The target is the starter acyltransferase (SAT) domain of the non-reducing polyketide synthase pks12 from Talaromyces marneffei.

Target sequence: TDTMSGMISLPLLTIMQIVQYFQYLETREITHSQFVEEIRIGGAQGYCGGLLPAAAIAASRNEDEVVHNAGIALRLALAIGAYAELGDDENIPGPTTVVLRTKYSGQAEEIVSKFPGTYISAITDPETISIVGPVNVVEELRAYAEGQGIKATKLHLRGKVH

Starting minibinder sequence: QTLKEYRPKSGGPFSPVNMTYKLLYQEKDFFKNQFRGEPDAMSDEDFQEFKDEVVERYDEGLEEFGLEKEENRIIGSLFLDDLKN

Structure prediction before any mutation:
């Protein structure tokens, strides 16, 4: 059961991030194509370093392609989770997610640049940013962010990451 | 009720509930294969404990991401049931 729970954590997060993207489109009353055009005109919101939902969204021309590419992202997320369980013992915890309520554009990027091994996994809105990384590094990042007055909430979607 | 039989209520083809269903149904066989029959080998009690843990974390995530909870929770639970033969 512990192995299964650990394997499913990143896929669950990935699903929620994709679904949240579609909720965002619905709330904004825009299409995927319109969103991509907004990004192109207003500057990149692209994510380097392994943001699976963002990669699926960025690779897609329309909503049907987002669904297809999200399936690929889910398969990768499950494989990553399975690999972490195979290479993990109680001394090497798996990835952990924290949600930041940032104060200005670009703040999350500044923060992740200070903590090697972390990356932005989701942007819910311009002030709500999810960051993923090793548990020890994410805890340092969380403490740093809170010291800067940034609300940092740890997500409970984890397998063996204690 | 099974995941195959579930029909999301109203909403457009890309509404959040419909997307949850589509993604989970699309990938169900891949997940089932990756778990290699472990769900079938578990006692009913152990499997229910696994489901309860995953559903609780999923529900917390649904709240944190501001997602619809009632149907998404049902779909998630049915997806986990589908991991068994």
């Amino acid at each position: 059961t512990d192995t299964m729970s650990g394997m499913i954590s990143l896929p669950l997060l990935t699903i929620m991030q994709i679904v949240q993207y579609f909720q965002y489109l619905e709330t904004r009353e825009i299409t995927h194509s319109q969103f991509v055009e907004e990004i192109r005109i207003g500057g990149a919101q692209g994510y380097c370093g392994g943001l699976l939902p963002a990669a699926a969204i960025a690779a897609s021309r329309n909503e049907d392609e987002v669904v297809h590419n999200a399936g690929i992202a889910l398969r990768l997320a499950l494989a990553i989770g399975a690999y972490a369980e195979l290479g993990d013992d109680e001394n090497i915890p798996g990835p952990t997610t924290v949600v930041l309520r940032t104060k200005y554009s670009g703040q999350a990027e500044e923060i992740v640049s200070k903590f090697p091994g972390t990356y932005i996994s989701a942007i819910t809105d311009p002030e709500t940013i999810s960051i993923v990384g090793p548990v020890n590094v994410v805890e340092e990042l969380r403490a740093y962010a809170e010291g800067q007055g940034i609300k940092a909430t740890k997500l409970h979607l984890r397998g063996k990451v204690h | 009720q099974t995941l195959k039989e579930y029909r999301p209520k109203s909403g457009g083809p890309f509404s959040p509930v419909n997307m949850t269903y589509k993604l989970l149904y699309q990938e169900k066989d891949f997940f089932k294969n990756q778990f290699r029959g472990e769900p079938d080998a578990m006692s009913d009690e152990d499997f229910q404990e696994f489901k309860d843990e995953v559903v609780e974390r999923y529900d917390e995530g649904l709240e944190e991401f501001g997602l619809e909870k009632e149907e998404n929770r049902i779909i998630g639970s049915l997806f986990l049931d589908d991991l068994k033969n």

All structures and binding outcomes described here are computed predictions, not measurements.

The first trial is F31I, in binder helix 1, where the phenylalanine rests against target P11 and L78. Once this swap is made, binding is expected to decrease relative to the starting design, which remains the reference, the best design so far. The isoleucine keeps only L78, and the binder shifts. A short, β-branched side chain probably suits this helical position poorly.

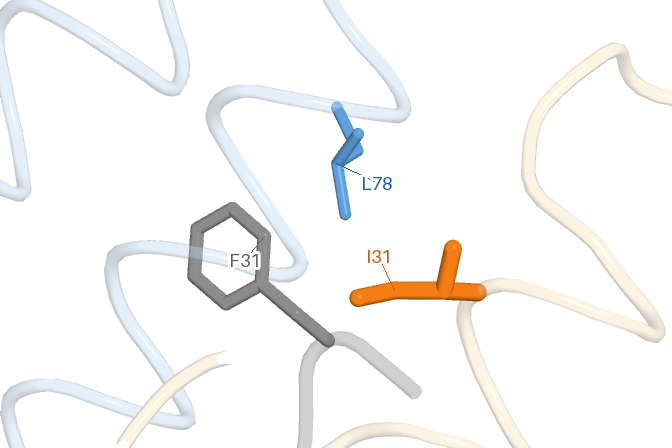
F31I beside target L78, with the old side chain in gray, the new one in orange and the target in blue. Dashes in these pictures mark polar contacts in a single prediction; the text follows the consensus of the predictions, so the two can differ.

Next comes Q34F, a turn along the helix, where the glutamine touches target L78. With Q34F, the binder is expected to bind far more tightly. The ring keeps L78 and adds target M7 and A82, a nonpolar patch that it likely covers better than an amide can. This variant becomes the reference.

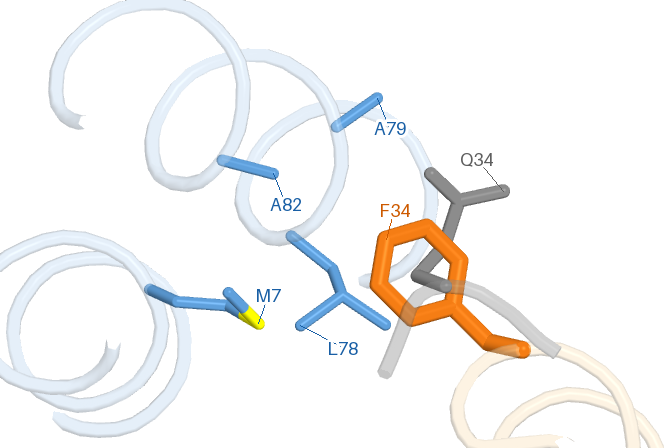
Q34F with target M7, L78, A79 and A82.

F35W enlarges the neighbouring ring, which lies against target M7. If this swap were made, binding would probably be severely compromised. The binder can no longer be placed reliably, so there are no new contacts to interpret. The indole may simply be too large for the space, and F35 stays.

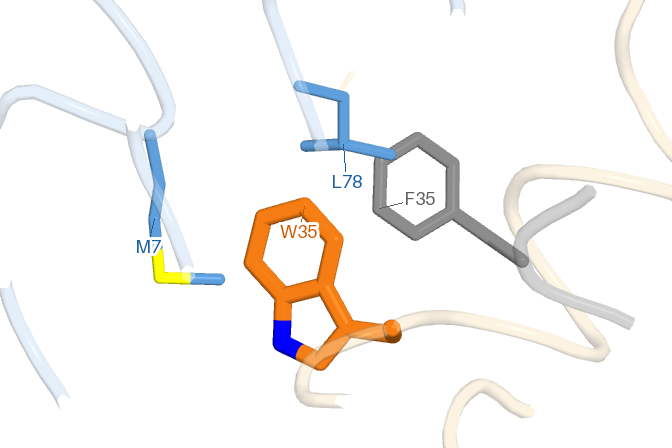
F35W with target M7 and L78, the old binder superposed on the new pose.

The fourth trial is M19V+Q26N+Y58F+G61L. Binder M19 touches target F22 and V67, and binder Q26 hydrogen-bonds to the V67 backbone. In binder helix 2, Y58 meets target L12 and M16, while G61 only grazes M16. With these swaps in place, binding is expected to stay level with the reference, so none is kept. Binder V19 retains F22, N26 loses the hydrogen bond, F58 keeps both partners, and L61 reaches target L12, L13 and M16. Gains and losses may cancel, or each may be small.

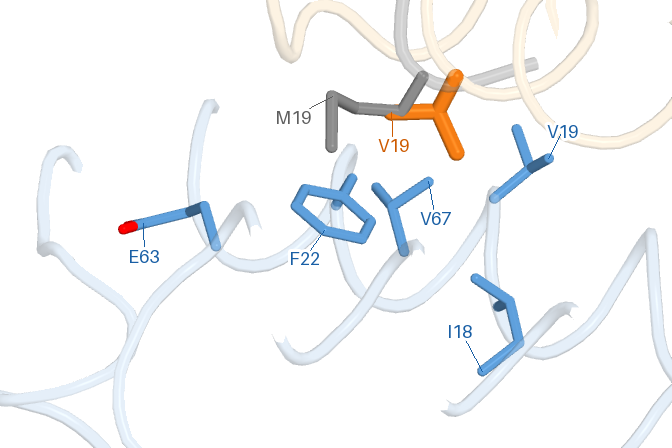
M19V with target I18, V19, F22, E63 and V67.

M19V+P39L+G61L+G76F repeats the swaps facing target F22, V67 and M16, and adds two at binder positions with no consistent target contact. This combination is expected to bind slightly more tightly, and it becomes the reference. The pose adjusts, with binder V19 on target F22, L61 on target L12 and M16, and F76 reaching L12 from helix 3. Binder L39 still has no regular partner. Filling the space left by two glycines plausibly helps, though no single swap can take the credit.

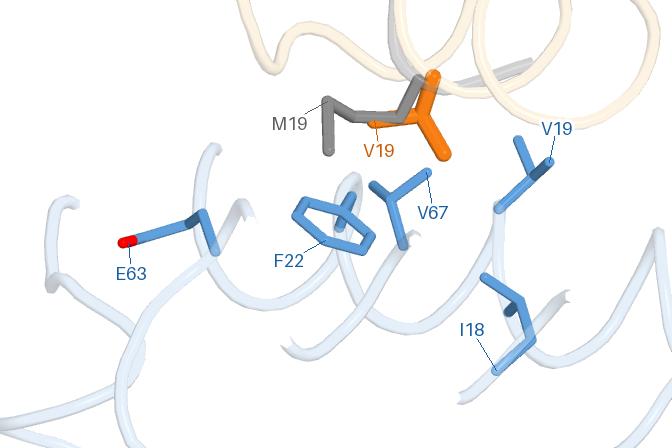
M19V among target I18, V19, F22, E63 and V67.

F65Y adds a hydroxyl to a helix 2 ring lying across target L13, M16, Q17 and Q20, at a residue whose backbone hydrogen-bonds to Q20. If F65Y were made, binding would probably be untouched. The tyrosine keeps those neighbours and bonds to Q17, but the backbone bond goes. It looks like an even trade, and the reference keeps F65.

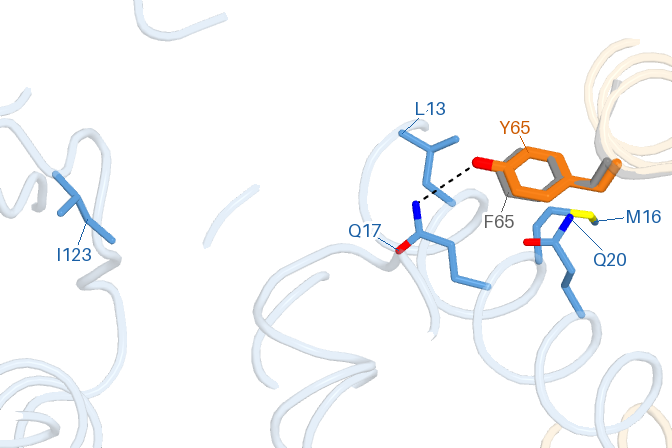
F65Y with target L13, M16, Q17, Q20 and I123.

The seventh trial is F14G+Q26E+F31W+V54M. The binder's loop residue F14 covers target F22, E63, D64 and V67, its Q26 bonds to the V67 backbone, its F31 now meets target L74 and L78, and its V54 brushes target I8 and L12. Once all four are changed, binding is expected to decrease, and the set is dropped. In a shifted pose, W31 reaches target I8, P11 and L78, and M54 meets target S5 and I8, but G14 and E26 make only glancing contact. Losing the loop's ring is one plausible cause.

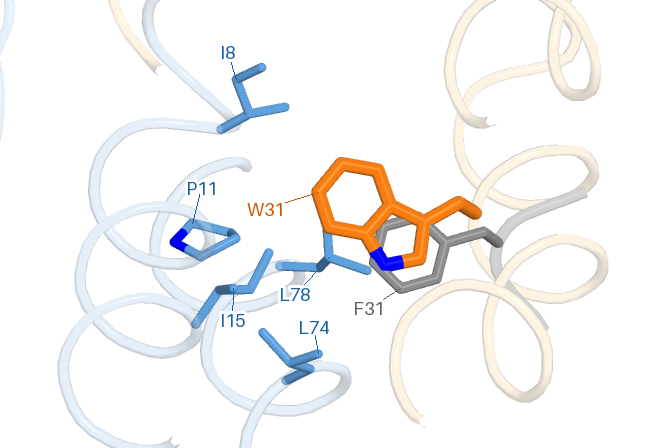
F31W with target I8, P11, I15, L74 and L78.

Q26E+F31W+V54M+Y58F repeats three of those swaps, leaves binder F14 alone, and alters a tyrosine that now touches target M16. With this set, the binder is expected to bind just as tightly as the reference, which stands. The shared swaps make the same contacts as in the previous trial, and F58 lies on target L12 and M16. The comparison points to F14G as the earlier liability, although Y58F could be compensating here.

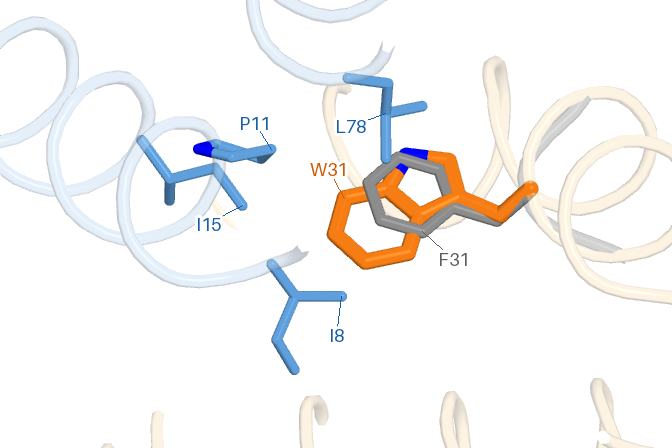
F31W with target I8, P11, I15 and L78, the old binder overlaid on the new pose.

F31M puts a flexible chain in place of the ring against target L74 and L78. If it were made, binding would probably be unchanged, and it is not carried forward. Methionine touches only L78, just as isoleucine did, so these contacts do not explain the different outcomes. An unbranched chain may sit more comfortably in the helix, or binder F34, acquired since then, may make the position more forgiving.

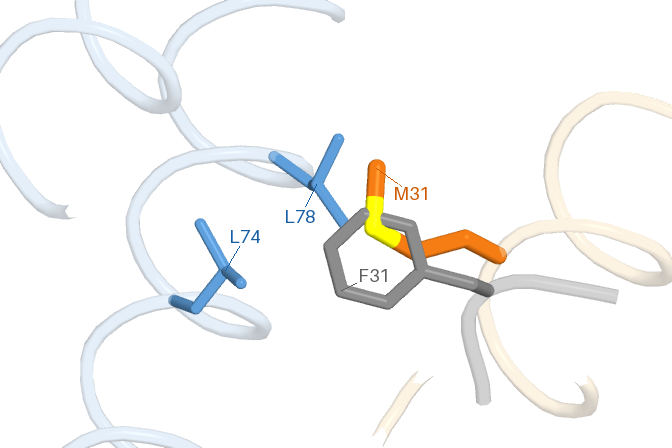
F31M beside target L74 and L78.

L67I alters the binder loop after helix 2, where the leucine nestles among target M16, V19, Q20 and Q23. For this variant, binding is expected to stay level with the reference. Isoleucine keeps all but Q23, suggesting that a similar nonpolar volume is enough here. The leucine is retained.

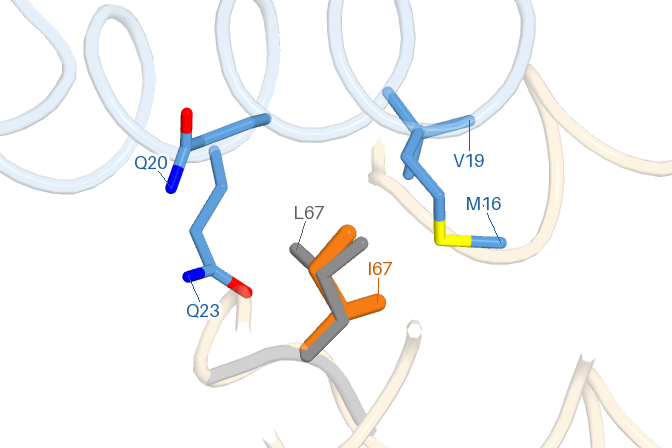
L67I with target M16, V19, Q20 and Q23, the old binder superposed on the new pose.

Q26N, now on its own, shortens the side chain that bonds to the backbone of target V67. With Q26N, the binder is expected to bind about as tightly as before. The asparagine loses the bond and only skims target V67 and R75. Since glutamate is also tolerated in the eighth trial, this hydrogen bond seems to contribute little. The reference is unchanged.

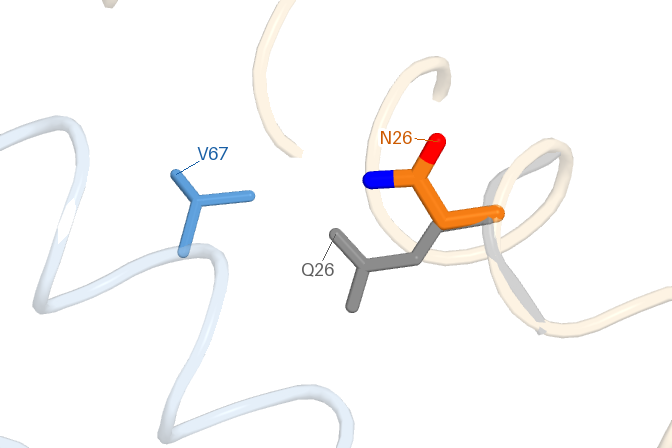
Q26N near target V67, the old binder overlaid on the new pose.

The twelfth trial is F14K+P16D+T20Y+F31W. Binder F14 covers the patch around target F22 and E63, P16 touches target Q23, T20 grazes target V19, and F31 meets target L74 and L78. If these swaps were made, binding would probably be badly compromised, so none is kept. The binder shifts, and K14 scarcely reaches F22 and E63. D16 stays on Q23, Y20 meets target I15, M16 and V19, and W31 again finds target I8, P11 and L78. Removing the F14 ring is again a suspect, as lysine forms no salt bridge with the nearby acids, but the aspartate or the bulky tyrosine could also be responsible.

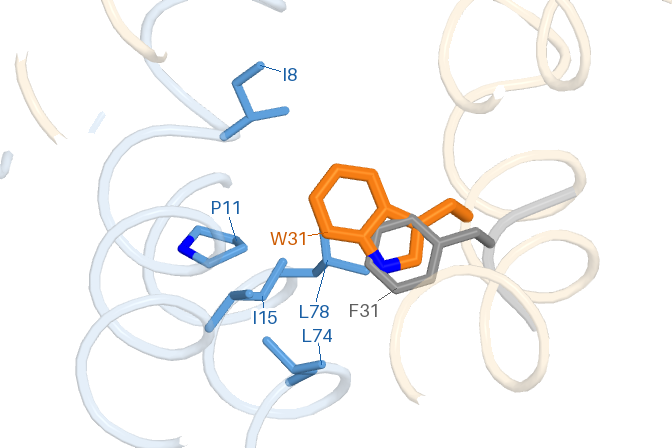
F31W among target I8, P11, I15, L74 and L78.

E27G removes a helix 1 side chain that lies over target G71 and forms a salt bridge with target R75. Once it is gone, binding is expected to decrease relative to the reference. The glycine holds no lasting contact, and the pose moves. Both the lost charge pair and a more flexible helix could contribute, and E27 stays.

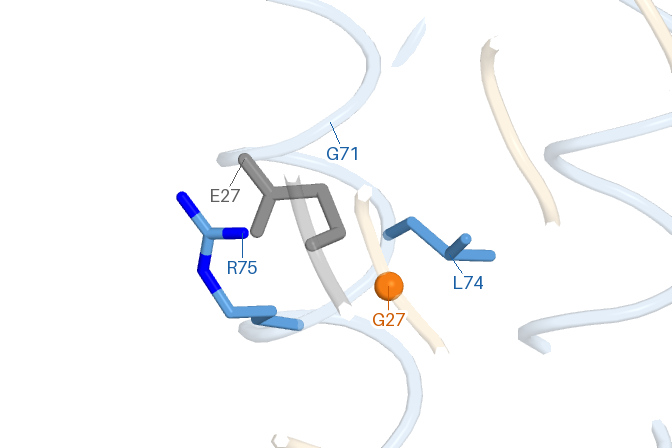
E27G with target G71, L74 and R75.

V54Q puts a longer, polar side chain in helix 2, where the valine only brushes target I8 and L12. With V54Q, the binder is expected to bind more tightly, and this becomes the reference. The glutamine lies against I8 and hydrogen-bonds to target S5, while binder R57 gains a bond to the S5 backbone. Methionine reaches the same residues with no predicted gain, though only alongside other swaps, so the amide probably matters beyond length alone.

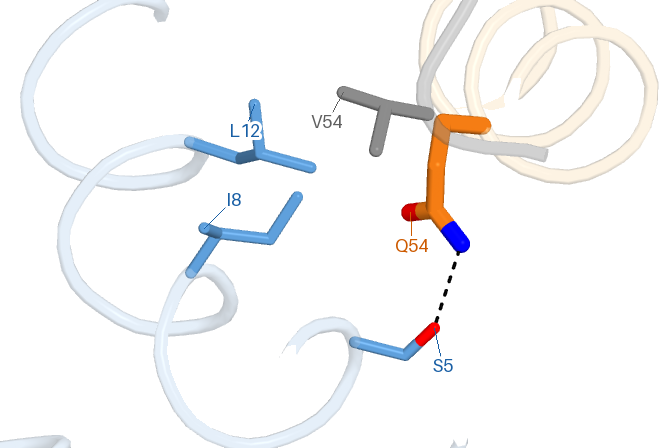
V54Q with target S5, I8 and L12.

R57Q+L61M+E64T+F65S reworks helix 2. Binder R57 bonds to target S5 and S9 and touches L12, L61 covers target L12 and M16, E64 has no regular partner, and F65 spans target L13, M16, Q17 and Q20. If all four swaps were made, binding would probably be much the same, and the reference stands. The contacts spread to another part of the target: Q57 bonds to the backbone of its K154, M61 adds its L155, and T64 bonds to its T153 amid V99, L100, R101 and K151. The S65 backbone bonds to target Q20, R101 and T128. These gains may offset the loss of the ring and the arginine.

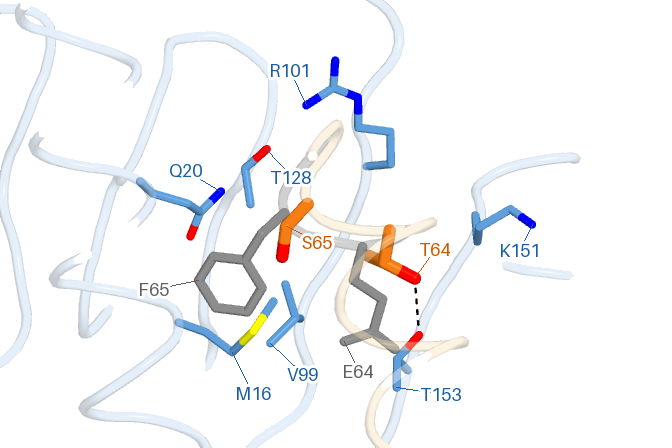
F65S+E64T with target M16, Q20, V99, R101, T128, K151 and T153, the old binder superposed on the new pose.

L61H places a polar ring where the leucine covers target L12 and M16. For this variant, binding is expected to stay level with the reference, so L61 remains. Histidine keeps M16 and trades L12 for target L157, while binder E53 and R57 reach target R158. The position seems able to exchange one neighbouring surface for another at little cost.

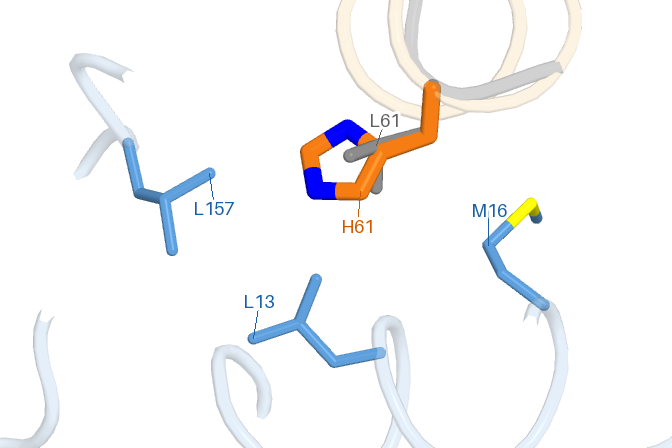
L61H with target L13, M16 and L157, the old binder overlaid on the new pose.

The best design overall is that of trial 14, which carries M19V+Q34F+P39L+V54Q+G61L+G76F and is predicted to bind far more tightly than the start, with a confidently modelled interface.

Its sequence: QTLKEYRPKSGGPFSPVNVTYKLLYQEKDFFKNFFRGELDAMSDEDFQEFKDEQVERYDELLEEFGLEKEENRIIFSLFLDDLKN

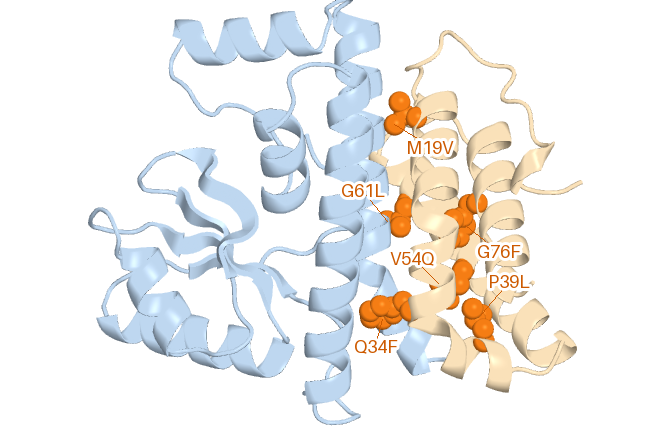
The final complex, with the target in pale blue, the binder in pale orange and side chains that differ from the start as orange spheres.

The predictions favor a binder that covers this target's nonpolar helical surfaces and adds a few well-placed polar contacts. On binder helix 1, F30, F31, F34 and F35 gather around target L78, with phenylalanine at 34 giving the clearest gain. Binder E27 supplies an acid opposite target R75, and a ring at binder position 14 appears useful over target F22. On helix 2, glutamine at 54 is favored for reaching target S5 and I8. Binder Y58, L61, L62, F65, L67 and F76 cover the surface around target L12 and M16 with largely nonpolar side chains.

There is latitude at binder positions 26, 61, 65 and 67, and for methionine at 31, but extra contacts alone do not ensure tighter predicted binding. The predictions argue against isoleucine at 31, tryptophan at 35, glycine at 27 and, less directly, removing the ring at 14.